Substitutions in a minibinder against a Pseudoalteromonas TnsA domain protein

The binder covered a surface with two neighbouring parts: a set of strands rich in aromatic residues, and a patch of helices and loops where hydrophobic side chains lay among arginines. This surface belonged to a TnsA endonuclease N-terminal domain-containing protein from Pseudoalteromonas.

Target sequence: MQQRTLRRIRRDRPVDYFYSLKNNCHVWVESTLELDFLYWLEFDERVSAYTTQPESADTPAGRYTPDVLVELQNGSSIYFDPHPYKYVHSKTFINKFTEKARYIERLTGRPVRIVTEKDLNPITIGNFKTLYPYLRTEPSEVHKLLPLGNSFPTTFGDLRKQAESIGIRPFVPFALLAHSHIGFDNTVKLSDSTQLRN

Starting minibinder, 85 residues: MKTLKELKELLKEIKKNPKKITKILKRAYKEGKISKENFDFFVYMKNNYLGTLGNELAKEKAIFELAEEFEKHKKEILKVIKENQ

Predicted starting complex, target first:
């Protein structure tokens, strides 16, 4: 998992471990932006795995290490580079990044994308953090809550009441959302009033 | 229940000083004094607890779900923490 030393000069940034369910191991996280992005990756059904701090590449514009290599279910890979929004506007940054990304894509066949906090809706990330405990285990009782031909509960609160009334364990409604068996607007904070989509 | 109480007490310590507890367990892991399985569970448990602090609806349910799995891992985790505080 970890491809390089952690001795970069980053005195102001949090440094911590994150347990990746898709990779089934802990990974090192170098910023809160990177942490939020990893939560996004864990819930993105197109993502099969990812590597933080992958191998560096030498480019004509200098050595470059994209922060995250993402492997997709379709077999392709994309490099992502989390950067705070305020730093990605300068002409110098744009020119250097564009040259390095173009070279990396030519060399590896992998595009390089910037991710900023503006790409990661904080409410959506908060909902992912709320649901992460329930992503680990597929709910075995899902068929008891999704009856065909009857009215489906319209809110998350009604789904939770239905589960309780028939003796289903309280985690199951959360797991149905975490695994996308039931949809909801994840740009709105999850609550009992959350509208369900089927 | 005893395991749920032990978990809640550990989570309070993690919230108060997460870097201290993490350093203890990381050092134990590097020294072979805690298994990879138990260190990974500690990291998972910490992520889940800290990640759910912003939603009261989910926090209590997540703690109950963690307690069942914590029973399997708690002896080594708690022993390492106790011996190194």
């Amino acid at each position: 998992m970890q491809q390089r030393t952690l001795r970069r000069i980053r005195r102001d940034r949090p440094v911590d471990y994150f347990y990746s369910l898709k990779n089934n191991c802990h990974v090192w996280v170098e910023s809160t932006l990177e942490l939020d992005f990893l939560y996004w990756l864990e819930f993105d059904e197109r993502v099969s795995a990812y590597t933080t701090q992958p191998e560096s590449a030498d480019t004509p514009a200098g050595r470059y290490t994209p922060d995250v290599l993402v492997e997709l279910q379709n077999g392709s890979s994309i490099y992502f580079d989390p950067h705070p929004y305020k730093y990605v506007h300068s002409k110098t940054f744009i020119n250097k990044f564009t040259e390095k990304a173009r070279y990396i894509e030519r060399l590896t066949g992998r595009p390089v994308r910037i991710v900023t906090e503006k790409d990661l809706n904080p409410i959506t990330i908060g909902n992912f953090k709320t649901l992460y405990p329930y992503l680990r285990t597929e709910p075995s009782e899902v068929h008891k809550l999704l009856p065909l031909g009857n009215s489906f509960p319209t809110t998350f609160g009604d789904l939770r009441k239905q589960a309780e009334s028939i003796g289903i364990r309280p985690f199951v409604p959360f797991a149905l959302l975490a695994h996308s068996h039931i949809g909801f607007d994840n740009t709105v904070k999850l609550s009992d009033s959350t509208q369900l989509r089927n | 229940m005893k395991t749920l109480k032990e978990l809640k007490e550990l989570l309070k310590e993690i919230k108060k000083n997460p870097k201290k507890i993490t350093k203890i367990l990381k050092r134990a892991y590097k020294e072979g004094k805690i298994s990879k399985e138990n260190f990974d569970f500690f990291v998972y448990m910490k992520n889940n607890y800290l990640g759910t602090l912003g939603n009261e609806l989910a926090k209590e349910k997540a703690i109950f779900e963690l307690a069942e799995e914590f029973e399997k891992h708690k002896k080594e985790i708690l022993k390492v923490i106790k011996e190194n505080q």

In the starting model, binder helices 2 and 3 lay against the target strands carrying D16 to Y19 and H26. Helix 3 continued past target P133, and the following loop and helix 4 covered the region around target Y134, R136, F174 and L190. All structures and binding effects described here were computed, and none was measured. Each round made a substitution in the best design so far, called the baseline, and was compared with it.

Round 1. F39N replaced a helix 3 phenylalanine that rested against target Y17 and H26. The variant's predicted binding was far weaker than the baseline's, and F39 stayed. The complex could not be modelled with confidence, so the new contacts were unknown. A small polar amide probably could not cover the two target rings as the phenyl group had.

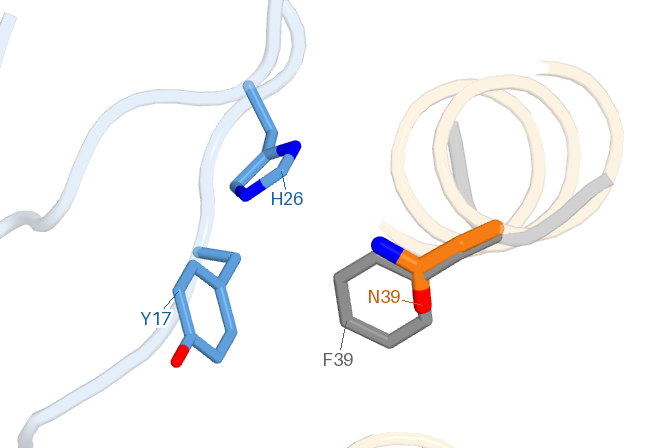
F39N laid onto the baseline pose beside target Y17 and H26, with the old side chain gray, the new one orange and target residues blue. Only one of the repeated predictions is pictured each time, with dashes for its possible hydrogen bonds; a bond that most other predictions lack is treated as absent in the text.

Round 2. L57F changed a helix 4 leucine nestled among target F156, F174, S191 and D192. Predicted affinity was greatly diminished versus the baseline, and the substitution was dropped. No reliable binding geometry emerged. Since phenylalanine is also hydrophobic, the likely trouble was fitting its larger, rigid ring into a space suited to leucine.

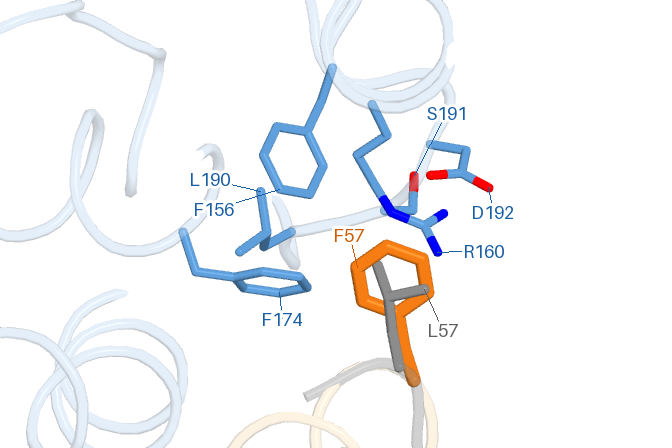
L57F among target F156, R160, F174 and L190 to D192.

Round 3. D40I replaced a helix 3 aspartate that lay against target Y19 and hydrogen-bonded to target H26. In the model it appeared to impair binding severely, so D40 remained. The variant's placement was uncertain. Isoleucine has no side-chain oxygen to accept a hydrogen bond, which may have left the histidine without a polar partner.

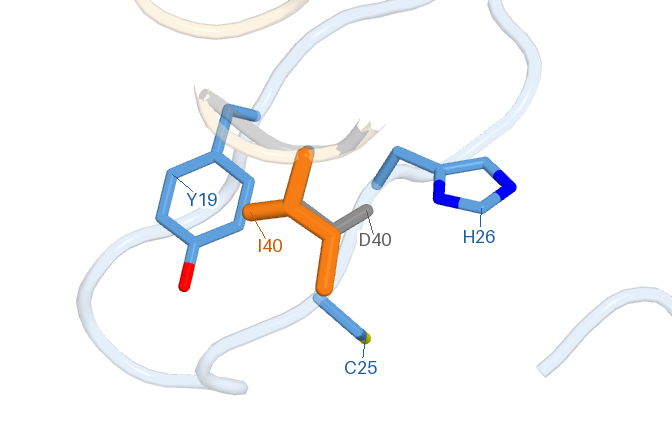
D40I overlaid on the baseline pose, with target Y19, C25 and H26.

Round 4. K46R exchanged the helix 3 lysine that formed a salt bridge with target D16. Computed against the baseline, the outcome was about flat for binding, and K46 was kept. Arginine made the same bridge, while binder T22 gained contact with target Y17 and binder L57 lost contact with target D192. Either positive side chain seemed adequate here.

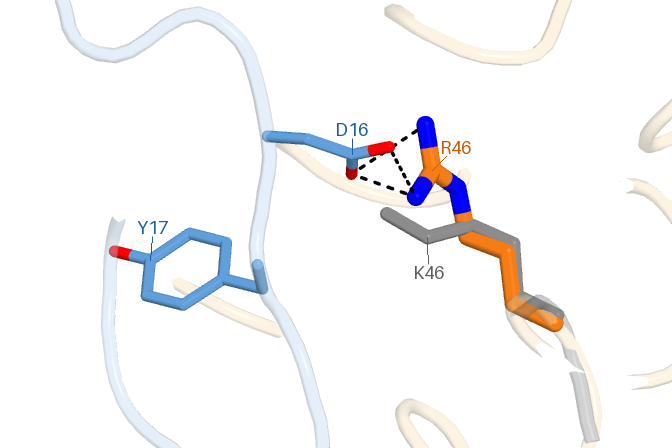
K46R beside target D16 and Y17.

Round 5. E68K reversed the charge of a helix 4 residue that only grazed target R169. With this substitution the binder was expected to bind far worse, and it was set aside. There was no dependable model of the complex, and so faint an original contact hardly explained the loss. Longer-range repulsion between lysine and the nearby target arginines was one possibility.

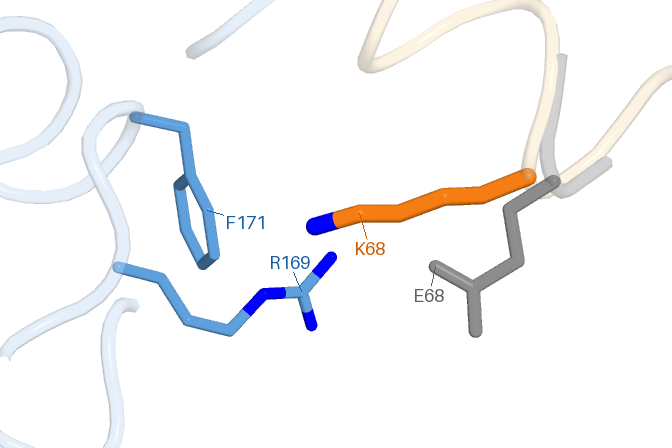
E68K placed on the baseline pose near target R169 and F171.

Round 6. N47Y replaced a helix 3 asparagine that hydrogen-bonded to the backbone of target Y17 and Y19 and touched F18 between them. Set against the baseline, its predicted affinity came out far behind, and N47 stayed. The binder could not be placed reliably. An asparagine amide can both donate and accept hydrogen bonds along a strand edge, an arrangement that bulky tyrosine probably could not reproduce.

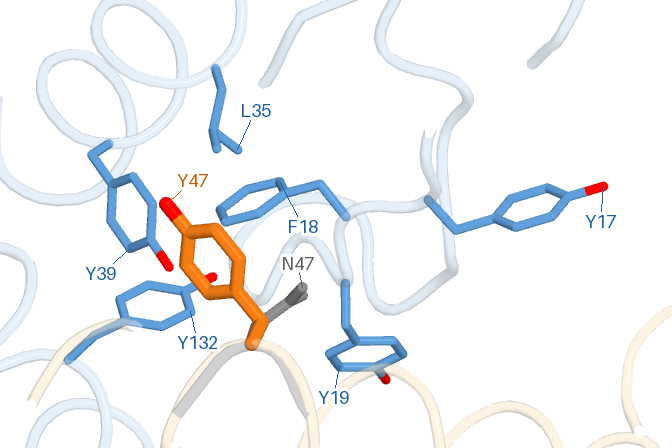
N47Y laid onto the baseline pose, with target Y17, F18, Y19 and Y132.

Round 7. E65I changed a helix 4 glutamate that formed a salt bridge with target R169 and leaned on target F171. Modelled binding was much weaker than the baseline's, so the substitution was not kept. Its contacts could not be established. A hydrophobic side chain may have suited this positively charged neighbourhood poorly, and isoleucine is also less favourable in a helix.

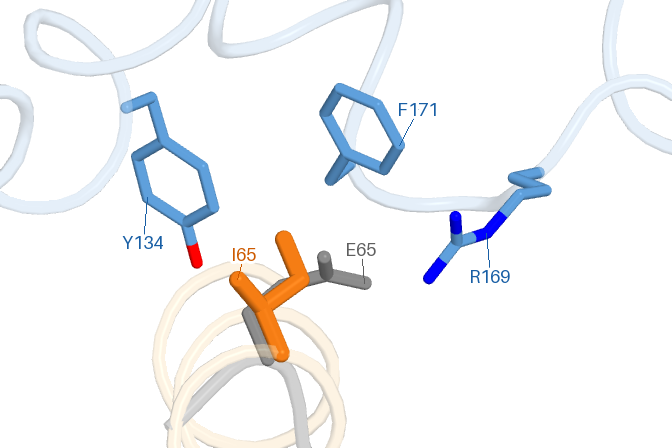
E65I overlaid on the baseline pose near target Y134, R169 and F171.

Round 8. E69W replaced the helix 4 glutamate that was salt-bridged to target R136. Computed affinity was diminished versus the baseline, and E69 remained. Tryptophan still lay against R136, but binder A58 lost contact with target F174, as did binder E65 with target F171. A ring against the arginine apparently made up only partly for the charge pair and those contacts.

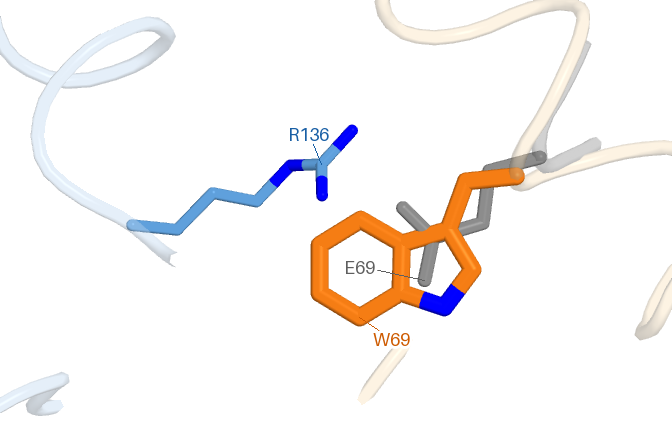
E69W beside target R136.

Round 9. L25Q changed a helix 2 leucine that had no consistent contact with the target. It appeared to improve predicted binding greatly, and the variant became the baseline. Q25 lay against target Y17, and binder T22 now touched target D16 and Y17 and hydrogen-bonded to D16, although binder V43 lost contact with target H26. Glutamine may have suited this interface edge better, letting helix 2 settle against the strand.

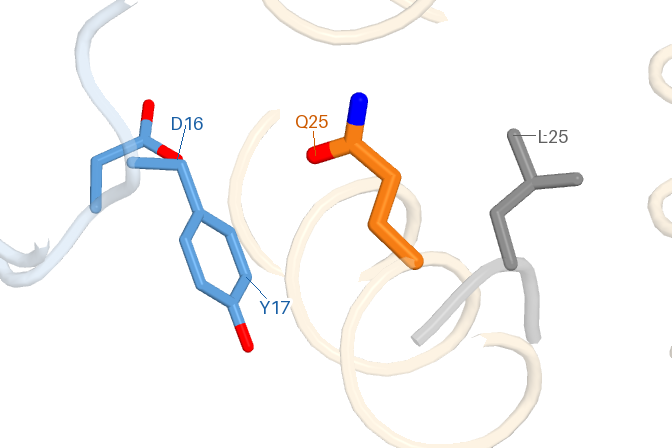
L25Q with target D16 and Y17.

Round 10. E65M altered a helix 4 glutamate that, in the new baseline, only brushed target Y134. Computed against that baseline, the outcome was strongly negative for binding, and E65 stayed. No trustworthy arrangement was obtained. The bridge to target R169 was already absent, so direct contacts did not explain the result. Together with E65I, it suggested that charge or polarity mattered here even without a fixed partner.

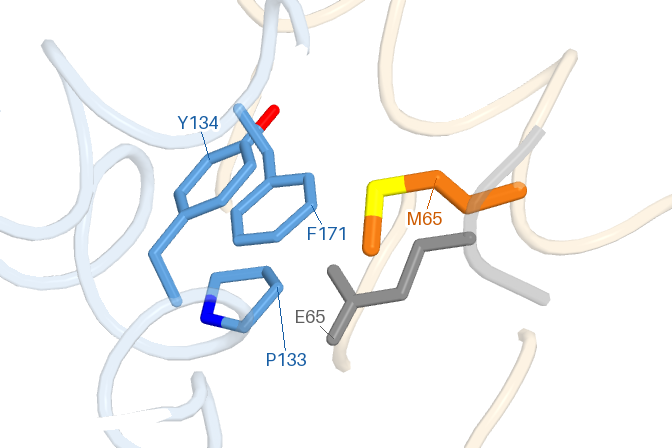
E65M near target P133, Y134 and F171.

Round 11. E69D shortened the helix 4 side chain that paired with target R136, keeping its charge. The resulting binder was predicted to bind far worse and was discarded. Its position on the target was unresolved. Aspartate may have been too short to reach the arginine. The milder loss with tryptophan, which still touched R136, was consistent with a need for reach as well as charge.

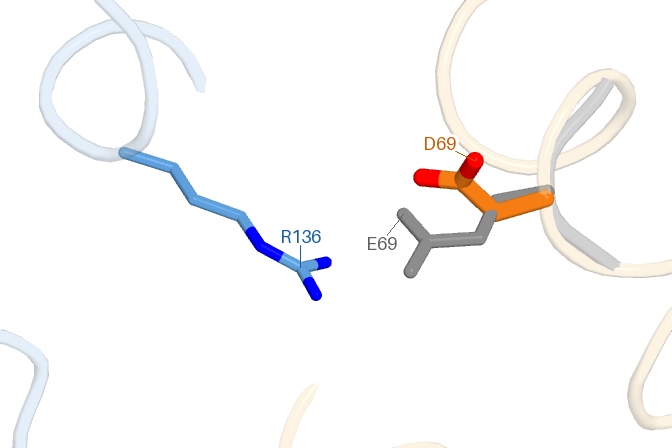
E69D placed on the baseline pose beside target R136.

Round 12. D40L replaced the helix 3 aspartate that touched target Y19 and hydrogen-bonded to target H26. Its modelled affinity came out far behind the baseline's, and D40 was again kept. No contacts could be assigned with confidence. Leucine suits helices better than isoleucine, so the failure of both pointed to the missing polar group as the likely cause.

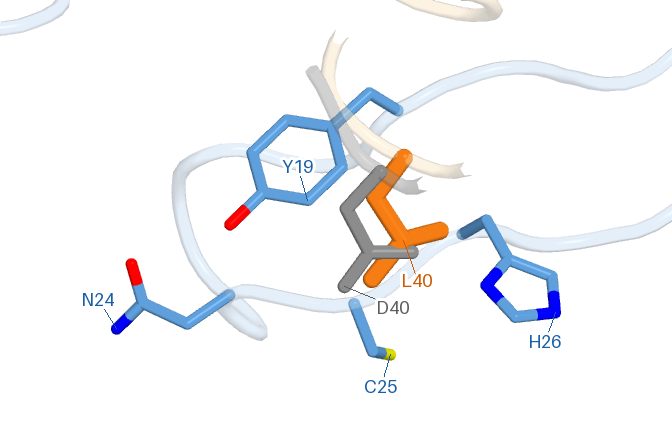
D40L laid onto the baseline pose, with target Y19 and N24 to H26.

Round 13. Y29W enlarged the helix 2 aromatic residue that rested on target H26. The variant's computed binding was weaker than the baseline's, and it was not carried forward. W29 still met H26, binder V43 regained contact there, and binder K26 hydrogen-bonded to target Y17. However, binder T22 lost its hydrogen bond and packing with target D16, along with a contact to target W28. The larger ring may have shifted helix 2 unfavourably.

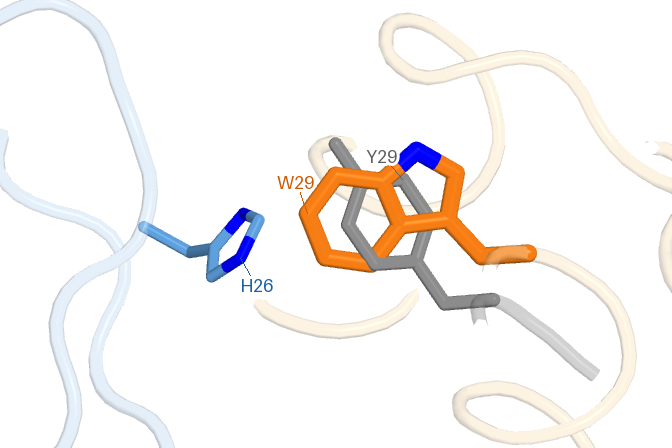
Y29W beside target H26.

Round 14. A62R replaced a helix 4 alanine that sat against target P133 and hydrogen-bonded through its own backbone to target Y134. Predicted affinity fell sharply versus the baseline, so A62 stayed. The modelled complex was unreliable. The helix passed close to the target here, probably leaving no room for a long, charged side chain.

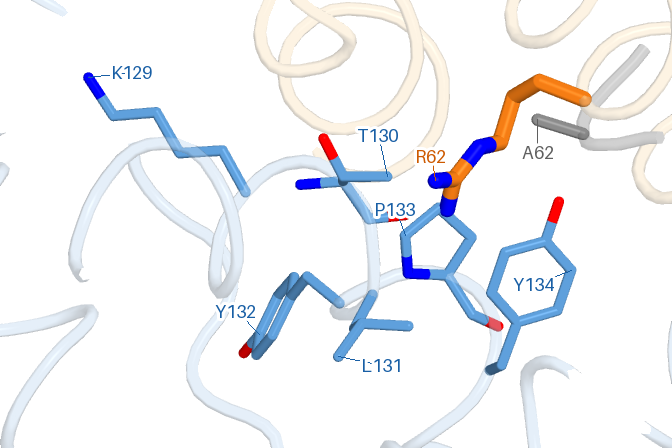
A62R overlaid on the baseline pose, with target K129 to Y134.

Round 15. L57E put an acid in place of the helix 4 leucine that contacted target F174, S191 and D192. It appeared to impair modelled binding severely, and L57 was retained. No convincing placement was found. Glutamate would probably have been partly buried beside a phenyl ring and close to the like charge of D192. With L57F, this suggested that both shape and hydrophobicity counted.

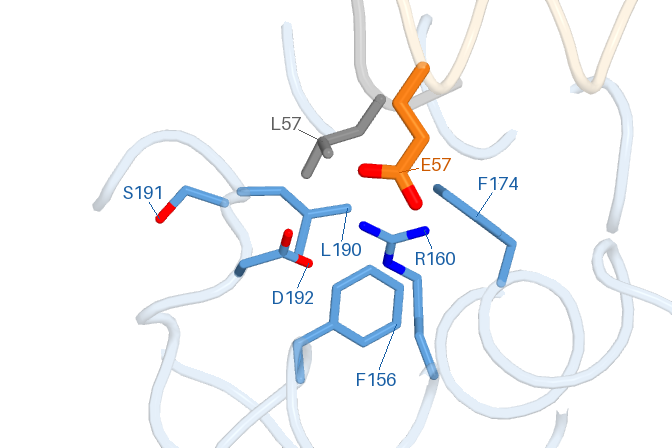
L57E placed on the baseline pose among target F156, R160, F174 and L190 to D192.

Round 16. N48A trimmed a helix 3 asparagine that touched target P133. Computed against the baseline, the outcome was positive for binding, and N48A joined L25Q in the new baseline. A48 contacted both Y132 and P133 of the target, and binder N47 also reached Y132, while binder T22 lost packing against target D16 and W28. The small, helix-favouring alanine probably allowed a closer fit without burying an amide.

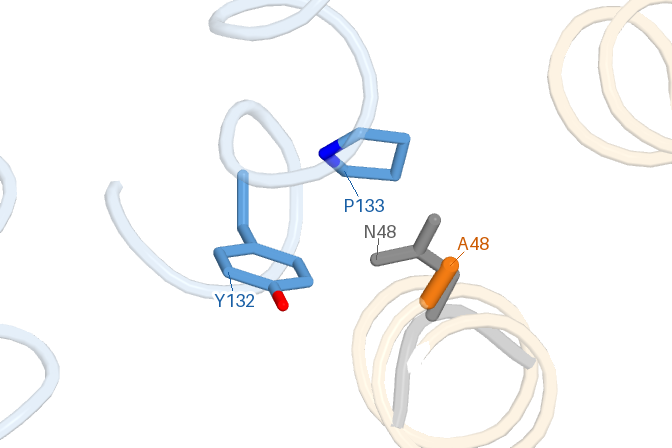
N48A with target Y132 and P133.

Round 17. A62V enlarged the helix 4 alanine whose contact in this baseline was its backbone hydrogen bond to target Y134. The binder was expected to bind about equally well, and A62 was kept. Valine preserved that bond and touched target P133, and binder L57 regained contact with target F156. The site seemed to tolerate modest hydrophobic growth, though the added contacts brought no clear benefit.

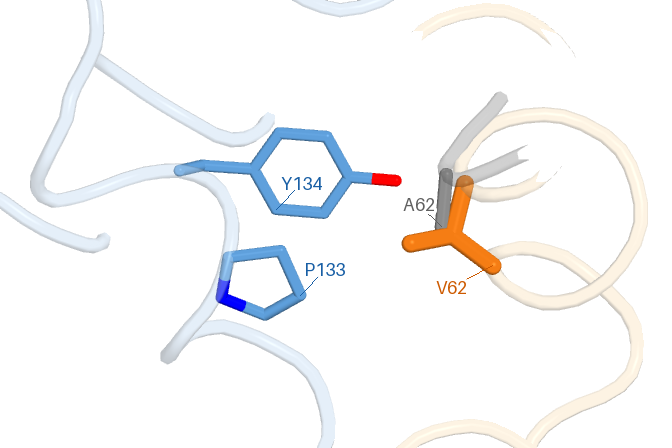
A62V beside target P133 and Y134.

Round 18. Y29F removed the hydroxyl from the helix 2 tyrosine lying against target H26. Its predicted affinity came out about even with the baseline's, and Y29 stayed. F29 kept the contact with H26, suggesting that the six-membered ring did the work and the hydroxyl added little.

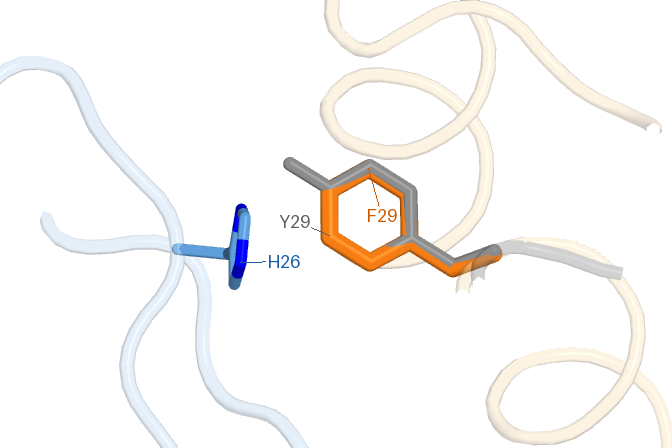
Y29F next to target H26.

The best design overall was L25Q+N48A, which was predicted to bind far better than the start and had a confidently modelled interface.

Final sequence: MKTLKELKELLKEIKKNPKKITKIQKRAYKEGKISKENFDFFVYMKNAYLGTLGNELAKEKAIFELAEEFEKHKKEILKVIKENQ

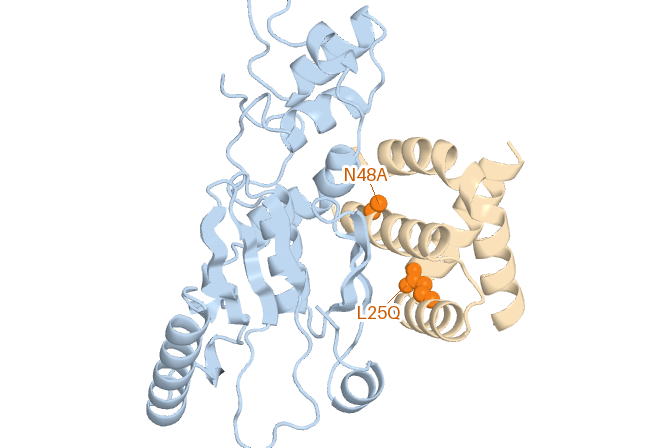
The whole final complex, with the target pale blue, the binder pale orange and the side chains changed by L25Q+N48A as orange spheres.

Along the target's strands, the predictions favoured a mix of rings and well-placed polar groups: binder F39 against target Y17 and H26, binder D40 hydrogen-bonded to H26, and the amide of binder N47 on the strand backbone. They preferred glutamine to leucine at binder position 25, beside target Y17, and alanine to asparagine at 48, against target Y132 and P133. Position 46 accepted lysine or arginine opposite target D16, and position 29 accepted tyrosine or phenylalanine.

On binder helix 4, the predictions favoured leucine at 57 against target F174, alanine or valine at 62, and glutamates at 65, 68 and 69, near target R169 and R136. They argued against oversized side chains at 29, 47, 57 and 62, asparagine at 39, an acid at 57, hydrophobic replacements at 40, 65 and 69, a positive charge at 68 and a shorter acid at 69.